Interviewer: How does a nanobody grip a surface that mixes acidic side chains, small polar groups and exposed hydrophobic ones? That is the problem at this site on a thioredoxin family protein from Uliginosibacterium sp.

The target sequence is MSNLFVACLCAEWCGTCREYRPEFVRLGERFPQVAFVWVDIEDSPEVVDDLDVENFPSIVIQRGNDVLFYGPMLPQIGLLERLIQTYLALTDEEARAYVQGNSERLAWQGFADIRGRLPS

The starting nanobody is QVQLQESGGGLVQAGGSLRLSCAASAAISSFAYMGWYRQAPGKERAAAAAADRRGRSGAADSVKGRFTISRDNAKNTVYLQMNSLKPEDTAVYYCAASLRPRSEPDYWGQGTQVTVSS

This is the structural model for those sequences.
Amino acid sequence: MSNLFVACLCAEWCGTCREYRPEFVRLGERFPQVAFVWVDIEDSPEVVDDLDVENFPSIVIQRGNDVLFYGPMLPQIGLLERLIQTYLALTDEEARAYVQGNSERLAWQGFADIRGRLPS
Amino acid sequence: QVQLQESGGGLVQAGGSLRLSCAASAAISSFAYMGWYRQAPGKERAAAAAADRRGRSGAADSVKGRFTISRDNAKNTVYLQMNSLKPEDTAVYYCAASLRPRSEPDYWGQGTQVTVSS
Repeated sequence: MSNLFVACLCAEWCGTCREYRPEFVRLGERFPQVAFVWVDIEDSPEVVDDLDVENFPSIVIQRGNDVLFYGPMLPQIGLLERLIQTYLALTDEEARAYVQGNSERLAWQGFADIRGRLPS
Repeated sequence: QVQLQESGGGLVQAGGSLRLSCAASAAISSFAYMGWYRQAPGKERAAAAAADRRGRSGAADSVKGRFTISRDNAKNTVYLQMNSLKPEDTAVYYCAASLRPRSEPDYWGQGTQVTVSS
């Protein structure tokens, strides 16, 4: 069981989001050890308020509460799949060092921890 | 072409405080994020704290709760408030800035020495 969490931040009115969602769901079925969550920014404004999401799809990937990735991603599901595989290969120590090794990733910890805002 | 200049370093007793400044030669609103790195003797340079252009910020676990990053757009300056300083905080502190998100810093300052004595 991994502690990896993947959220896609999107809006129903966005055509790219509507096309991407089925691929996101199918990817989640291939990684049952990873939590996949679809977040509609208009249905859950309190979850995403601090994020200022400007482009869709936007992805948040977390291990535990550590934010490993935050930002827009091209709507090609293979890009997300490769990141997930990369992050699954990290040990807890390696993932922590990755977060702590770059100042931008430190900043993400202060505002992009949406896992803590979702009901478990 | 963009210059970052740190100031405010020096010698301080353990438990004390310092405030570092990083003055930029361009508007700091043009950077996706700015941050502070530090390099202790014999160690690799490590990130300490950062903020994006909206001021949303975070800090490394080793300094969380003790170091606070802030910015003043009018002065084109980013600050690092360092409280409850410990001898292991002794390092050269570098200001860094990135033009684009999810990239390595594009600009670095020359560094300012912070020495914390017991």

Designer: Every structure and verdict here comes from computation, with no affinity measured. Numbering runs sequentially along each chain, without an antibody scheme. Edits are always to the binder, and each round is compared with the template, the best design so far.

Interviewer: We begin with Y33W in CDR1 and R102S in CDR3. Y33 rests on target E104, while R102 lies against target F69 and W108 and hydrogen-bonds to the target backbone. Is the pair likely to strengthen binding?

Designer: No, it probably weakens it greatly, and no reliable pose emerges. Serine may be too short to cover the aromatics, or tryptophan may fit poorly.

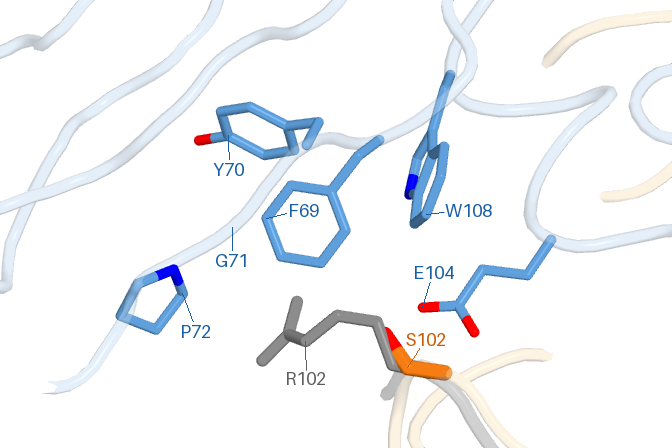
R102S near target F69, Y70, P72, E104 and W108, with the old side chain gray, the new one orange and target residues blue. The close-ups each come from a single predicted structure, whose polar contacts are dashed; a bond that most other predictions lack is treated as absent in the text.

Interviewer: D52E lengthens a CDR2 residue that grazes target F111. Does it represent an improvement in predicted binding?

Designer: No, a predicted regression, with the pose uncertain. A longer acid may be awkward beside that ring, though so faint a contact explains little.

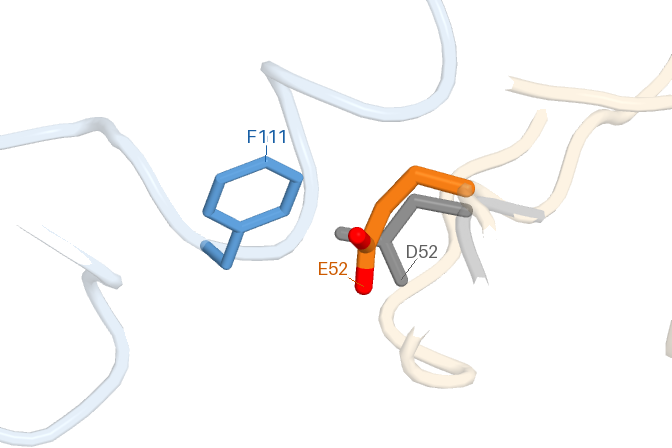
D52E beside target F111.

Interviewer: Are G58K and E104I likely to make the binder stickier? G58 in CDR2 brushes target L106 and A107, and the binder's E104 in CDR3 brushes target N102.

Designer: No, likely much less sticky, with no dependable pose. Lysine might crowd the target helix, but the isoleucine could also be responsible.

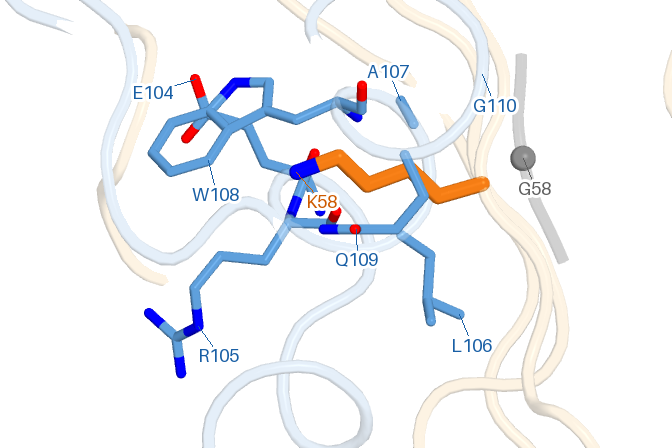
G58K laid onto the earlier design's pose, near target L106, A107, Q109 and G110.

Interviewer: Next come A51Y, A59P and R102H. The CDR2 alanines skim target A107 and L106 respectively, and R102 covers target F69 and W108. Is binding likely to strengthen?

Designer: No, this is probably neutral. Y51 and P59 stay peripheral, and H102 reproduces arginine's packing and backbone bonds, suggesting that another sizeable polar residue can serve. Framework D61 loses its salt bridge to target R96.

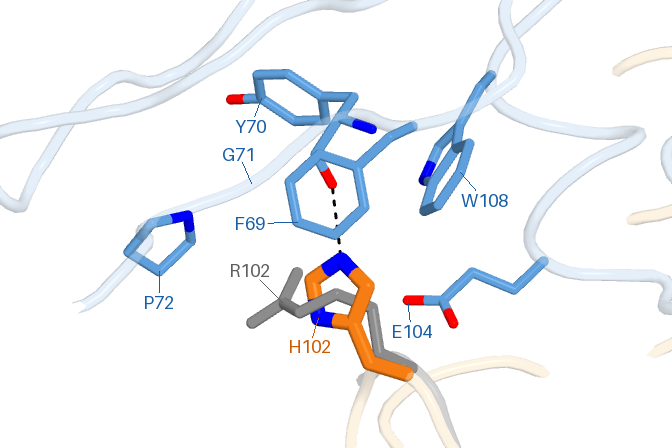
R102H near target F69, Y70, E104 and W108.

Interviewer: P105E replaces a CDR3 proline that has no steady contact with the target. Is that an improvement?

Designer: Yes, a predicted improvement, and it becomes the template. E105 hydrogen-bonds to both the side chain and backbone of target S103, and binder R102 gains a bond to the backbone of target P72. The new bonds may help, as may freeing the loop from proline's constraint.

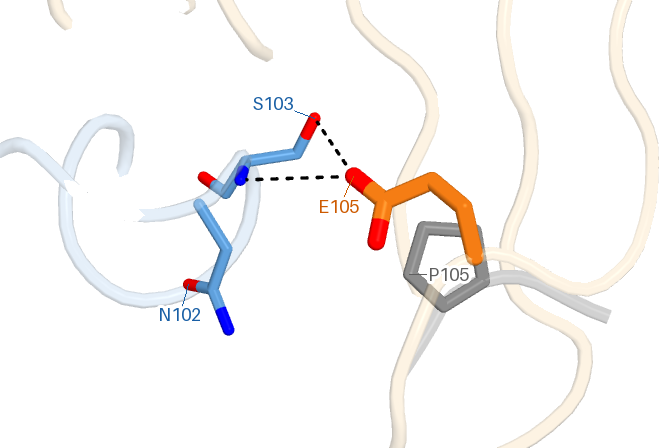
P105E beside target N102 and S103.

Interviewer: What about A51T and S103R? A51 only skims target A107, and the binder's S103 in CDR3 only skims target E104. Is the binder expected to be stickier?

Designer: No, likely unchanged. Both replacements remain at the fringe. Arginine forms no salt bridge with target E104, so a nearby opposite charge seems insufficient by itself.

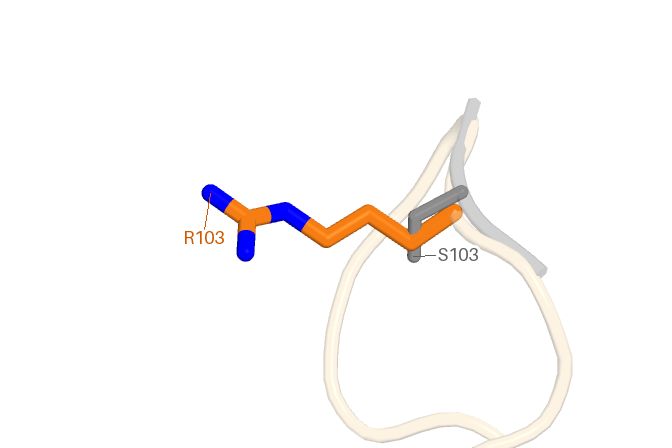
S103R, with no target residue close enough to be drawn.

Interviewer: Now G58A with E105D. G58 lightly touches target L106, A107 and G110, and E105 bonds to target S103. Are they likely to strengthen binding?

Designer: Yes, likely, and both enter the template. A58 settles against target L106 and Q109, while D105 keeps only the side-chain bond to target S103. Binder R56 also gains a salt bridge to target D52. The methyl plausibly fills a small gap, though the two edits aren't separated.

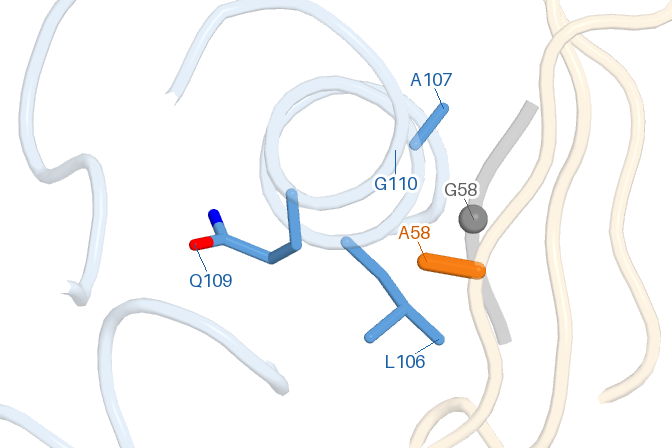
G58A among target L106, A107, Q109 and G110.

Interviewer: Do Y33H and P101Y improve predicted binding? Y33 now lies against target E104, A107 and W108 and hydrogen-bonds to that tryptophan. P101 in CDR3 hardly reaches target E104.

Designer: No, predicted binding is neither better nor worse. H33 still leans on target E104 and bonds to target S103, perhaps offsetting the lost contacts. Y101 stays marginal.

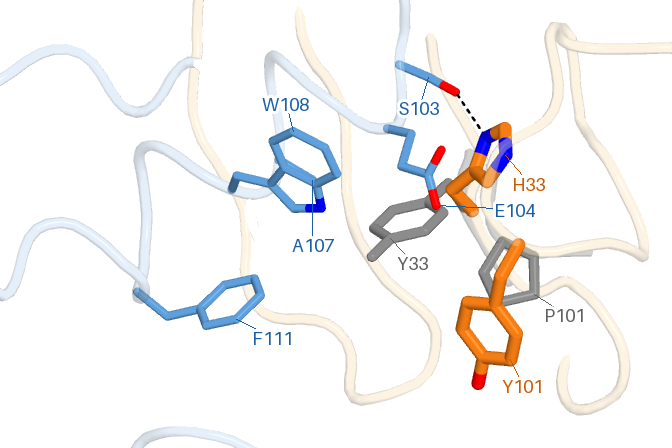
Y33H and P101Y, with target S103, E104, A107, W108 and F111.

Interviewer: Take R56E, P101N and D105L. R56 in CDR2 pairs with target D52, bonds to the backbone of target D50 and rests on target F111. P101 grazes target E104, and D105 bonds to target S103. Is the binder likely to be stickier?

Designer: No, likely far less sticky, and no convincing pose is found. E56 would face an acidic loop, and leucine's side chain cannot hydrogen-bond. Either could contribute, as could N101.

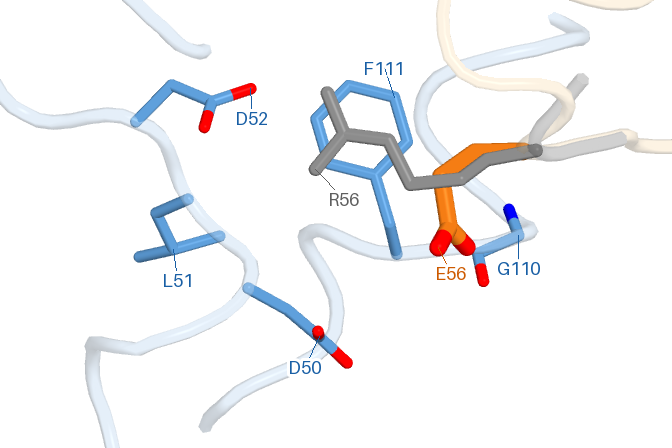
R56E laid onto the earlier design's pose, near target D50, D52 and F111.

Interviewer: G35 in CDR1 just reaches target S103, and S57 in CDR2 just reaches target G110. Are G35L and S57D likely to strengthen binding?

Designer: No, they probably weaken it sharply. L35 presses on target S103, and D57 stays peripheral. Binder R54 and R56 gain salt bridges to target D50, but Y33 loses its bond to target W108, and framework Y37 its bond to the backbone of target S103. In these surroundings, leucine may displace its neighbours.

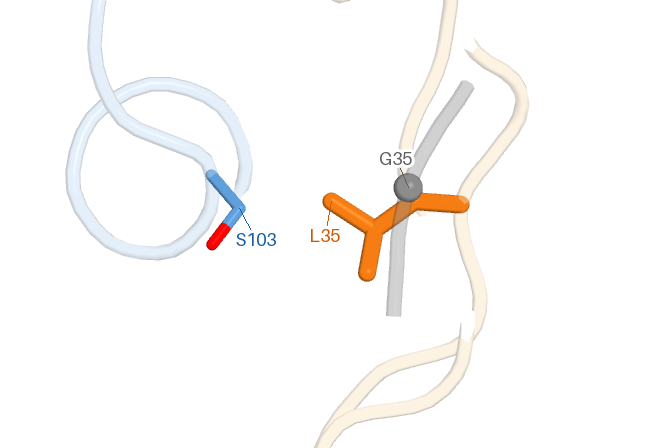
G35L beside target S103.

Interviewer: And G35Q alone, at that same light contact with target S103? Is it an improvement?

Designer: No, a large predicted regression, without a trustworthy pose. This time position 35 alone is responsible. Glutamine may not fit with the surrounding residues as they stand.

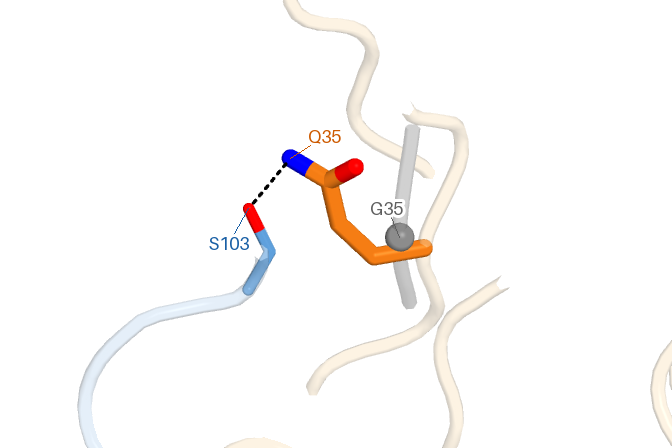
G35Q beside target S103.

Interviewer: Consider Y33F, G35S and A58I. Y33 packs along the target helix and bonds to target W108, G35 grazes target S103, and A58 meets target L106 and Q109. Are they expected to make the binder stickier?

Designer: No, likely much less sticky. S35 bonds to target S103 and I58 spreads onto target A107 and G110, while F33 keeps some packing but loses target W108. The missing hydroxyl or crowding may outweigh the added contacts.

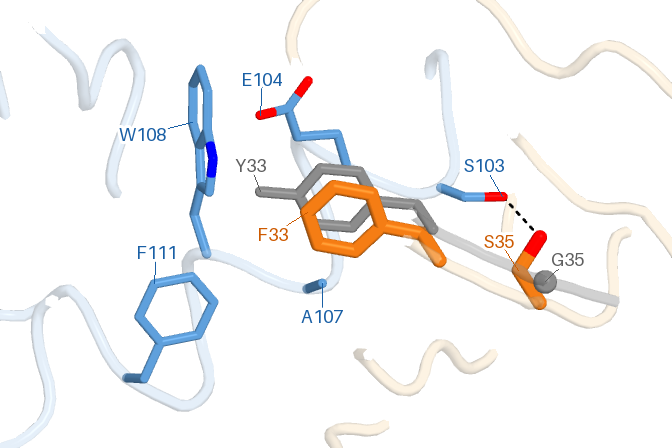
Y33F and G35S, with target S103, E104, A107, W108 and F111.

Interviewer: Are Y33L, R56Y and R102V likely to strengthen binding? Y33 bonds to target W108, R56 engages target D50, D52 and F111, and R102 bonds through its backbone to target E104.

Designer: No, they probably weaken it severely, leaving the pose unresolved. Three interface side chains change together, so none can be singled out.

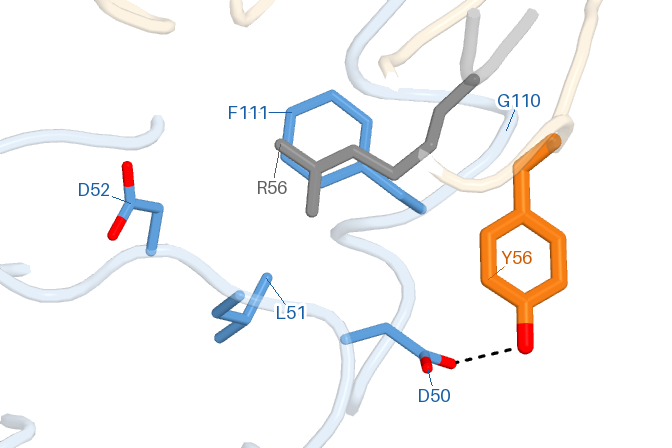
R56Y near target D50, D52 and F111.

Interviewer: Then D52N, S98Q and D105E. The binder's D52 rests on target F111, S98 in CDR3 makes no lasting contact, and D105 bonds to target S103. An improvement?

Designer: Yes, a predicted improvement, and all three join the template. Q98 reaches target E104, packing and hydrogen-bonding there, while N52 and E105 keep their predecessors' contacts. Binder Y33 adds target F111, and R56 moves its salt bridge to target D50. Glutamine's reach and the loss of a charge near the acidic loop may both help.

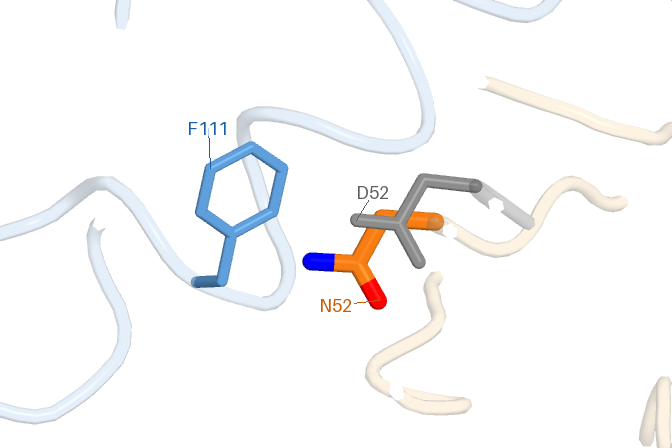
D52N beside target F111.

Interviewer: Are R56F and R102K likely to make it stickier? R56 pairs with target D50 and lies on target F111. R102 lies on target F69 and P72 and bonds to the target backbone.

Designer: No, likely unchanged. F56 packs against target D50 and F111, so the salt bridge appears dispensable. K102 covers target F69 and W108 and bonds to the backbone of target Y70, much as arginine originally does.

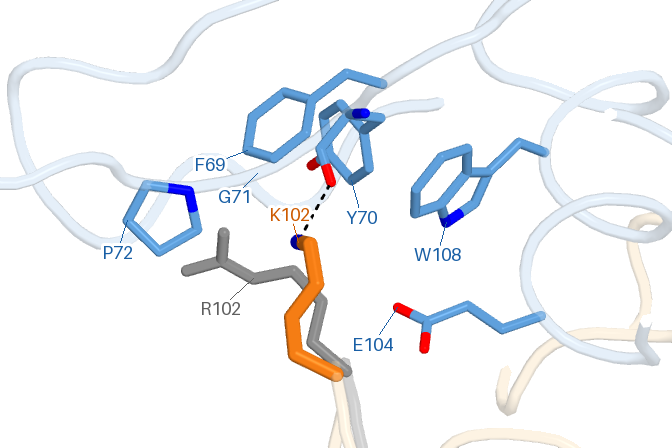
R102K near target F69, Y70, P72, E104 and W108.

Interviewer: Q98 bonds to target E104, and E105 to target S103. Are Q98K and E105D likely to strengthen binding?

Designer: No, probably neutral. K98 keeps the packing without the hydrogen bond, and D105 loses steady contact. Binder R102 gains packing on target W108, which may compensate, or those bonds may matter little.

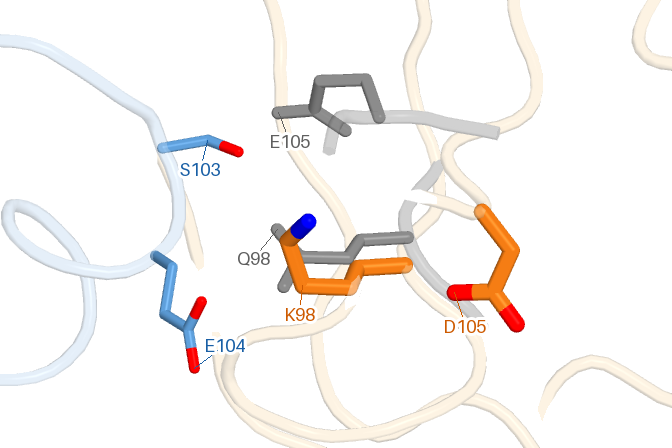
Q98K and E105D, with target S103 and E104.

Interviewer: Do A51L, A58H and E105Y represent an improvement? A51 skims target A107, A58 sits against target L106 and Q109, and E105 bonds to target S103.

Designer: No, a large predicted regression. L51 and H58 touch the same residues as before, while Y105 has no stable contact. Bulk at 58 or 105 is a suspect, but the contacts don't explain so large a drop.

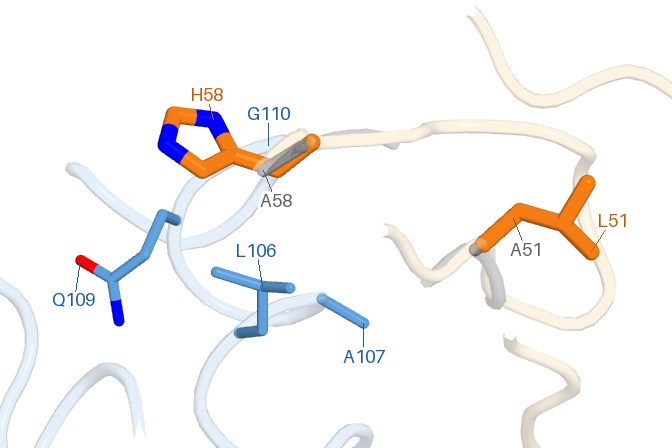
A58H and A51L, with target L106, A107, Q109 and G110.

Interviewer: Is E105S by itself, replacing the glutamate that bonds to target S103, likely to make the binder stickier?

Designer: No, likely unchanged. Serine scarcely reaches target S103, so that bond seems optional in this template. Part of the earlier gain may come simply from removing proline.

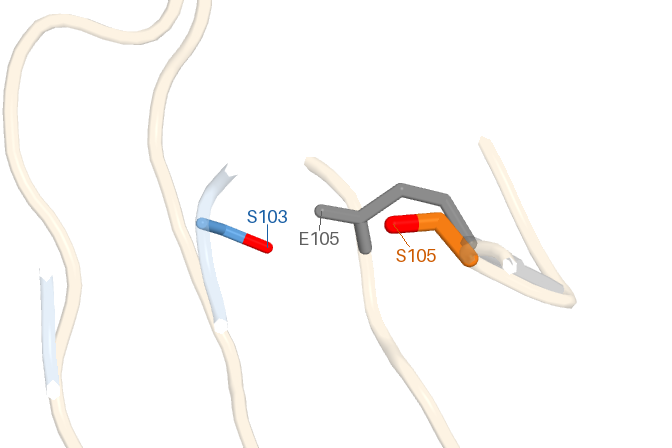
E105S beside target S103.

Interviewer: What of G35F, A50V and S103G? G35 grazes target S103, A50 in CDR2 lies against target S103, L106 and A107, and the binder's S103 brushes target E104. Are these edits predicted to strengthen binding?

Designer: No, they are probably neutral. F35 packs against target S103, V50 keeps only target L106 and A107, and G103 stays marginal. Binder Y33 swaps its bond from target W108 to E104. So position 35 can accept bulk, perhaps because its neighbours rearrange here.

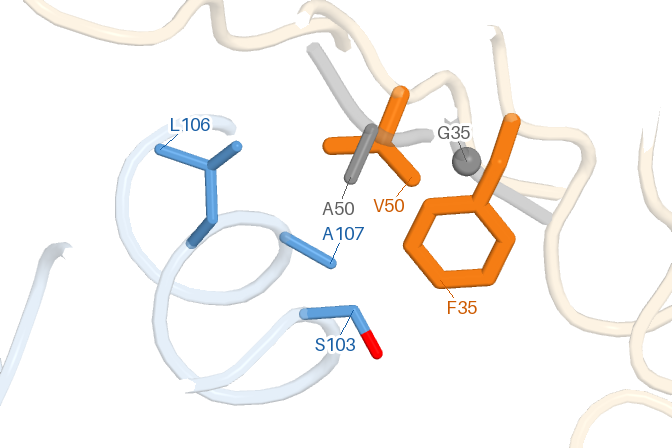
A50V and G35F, with target S103, L106 and A107.

Interviewer: Which design comes out best overall?

Designer: The template carrying D52N, G58A, S98Q and P105E. It has a confident modelled interface and is predicted to bind far better than the start.

Its sequence is QVQLQESGGGLVQAGGSLRLSCAASAAISSFAYMGWYRQAPGKERAAAAAANRRGRSAAADSVKGRFTISRDNAKNTVYLQMNSLKPEDTAVYYCAAQLRPRSEEDYWGQGTQVTVSS

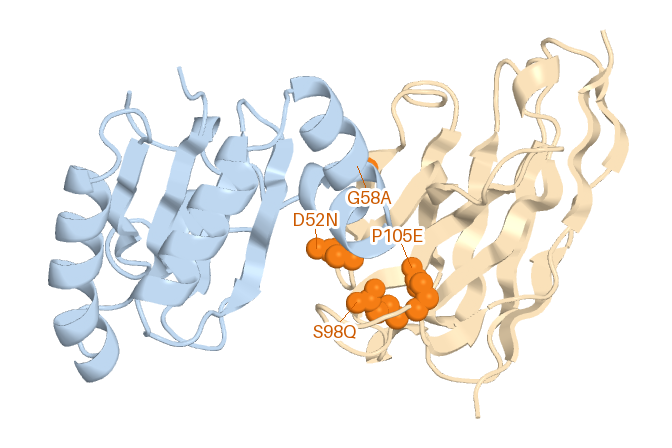
The whole final complex, with the target pale blue, the binder pale orange and side chains that differ from the start as orange spheres.

Interviewer: So what does this target want from a binder?

Designer: The predictions favor close coverage of the target helix from S103 to Q109. On the binder, that means a polar ring at 33, tyrosine or histidine, and small residues at 50 and 58, with alanine preferred at 58. Framework Y37 bonds to target S103, and D61 to target R96 and Q100, though neither is varied.

Binder position 102 suits arginine, lysine or histidine against target F69. Around target F111, the favored design has asparagine at 52 and arginine at 56, where phenylalanine also serves. Glutamine at 98 reaches target E104, and glutamate, aspartate or serine all suit 105.

The predictions argue against glutamate at 52, proline at 105 and glutamine at 35, where glycine is safest. Bulk at 58, an acid at 56, short side chains at 102 and large hydrophobic ones at 105 also look risky, though each appears only alongside other edits.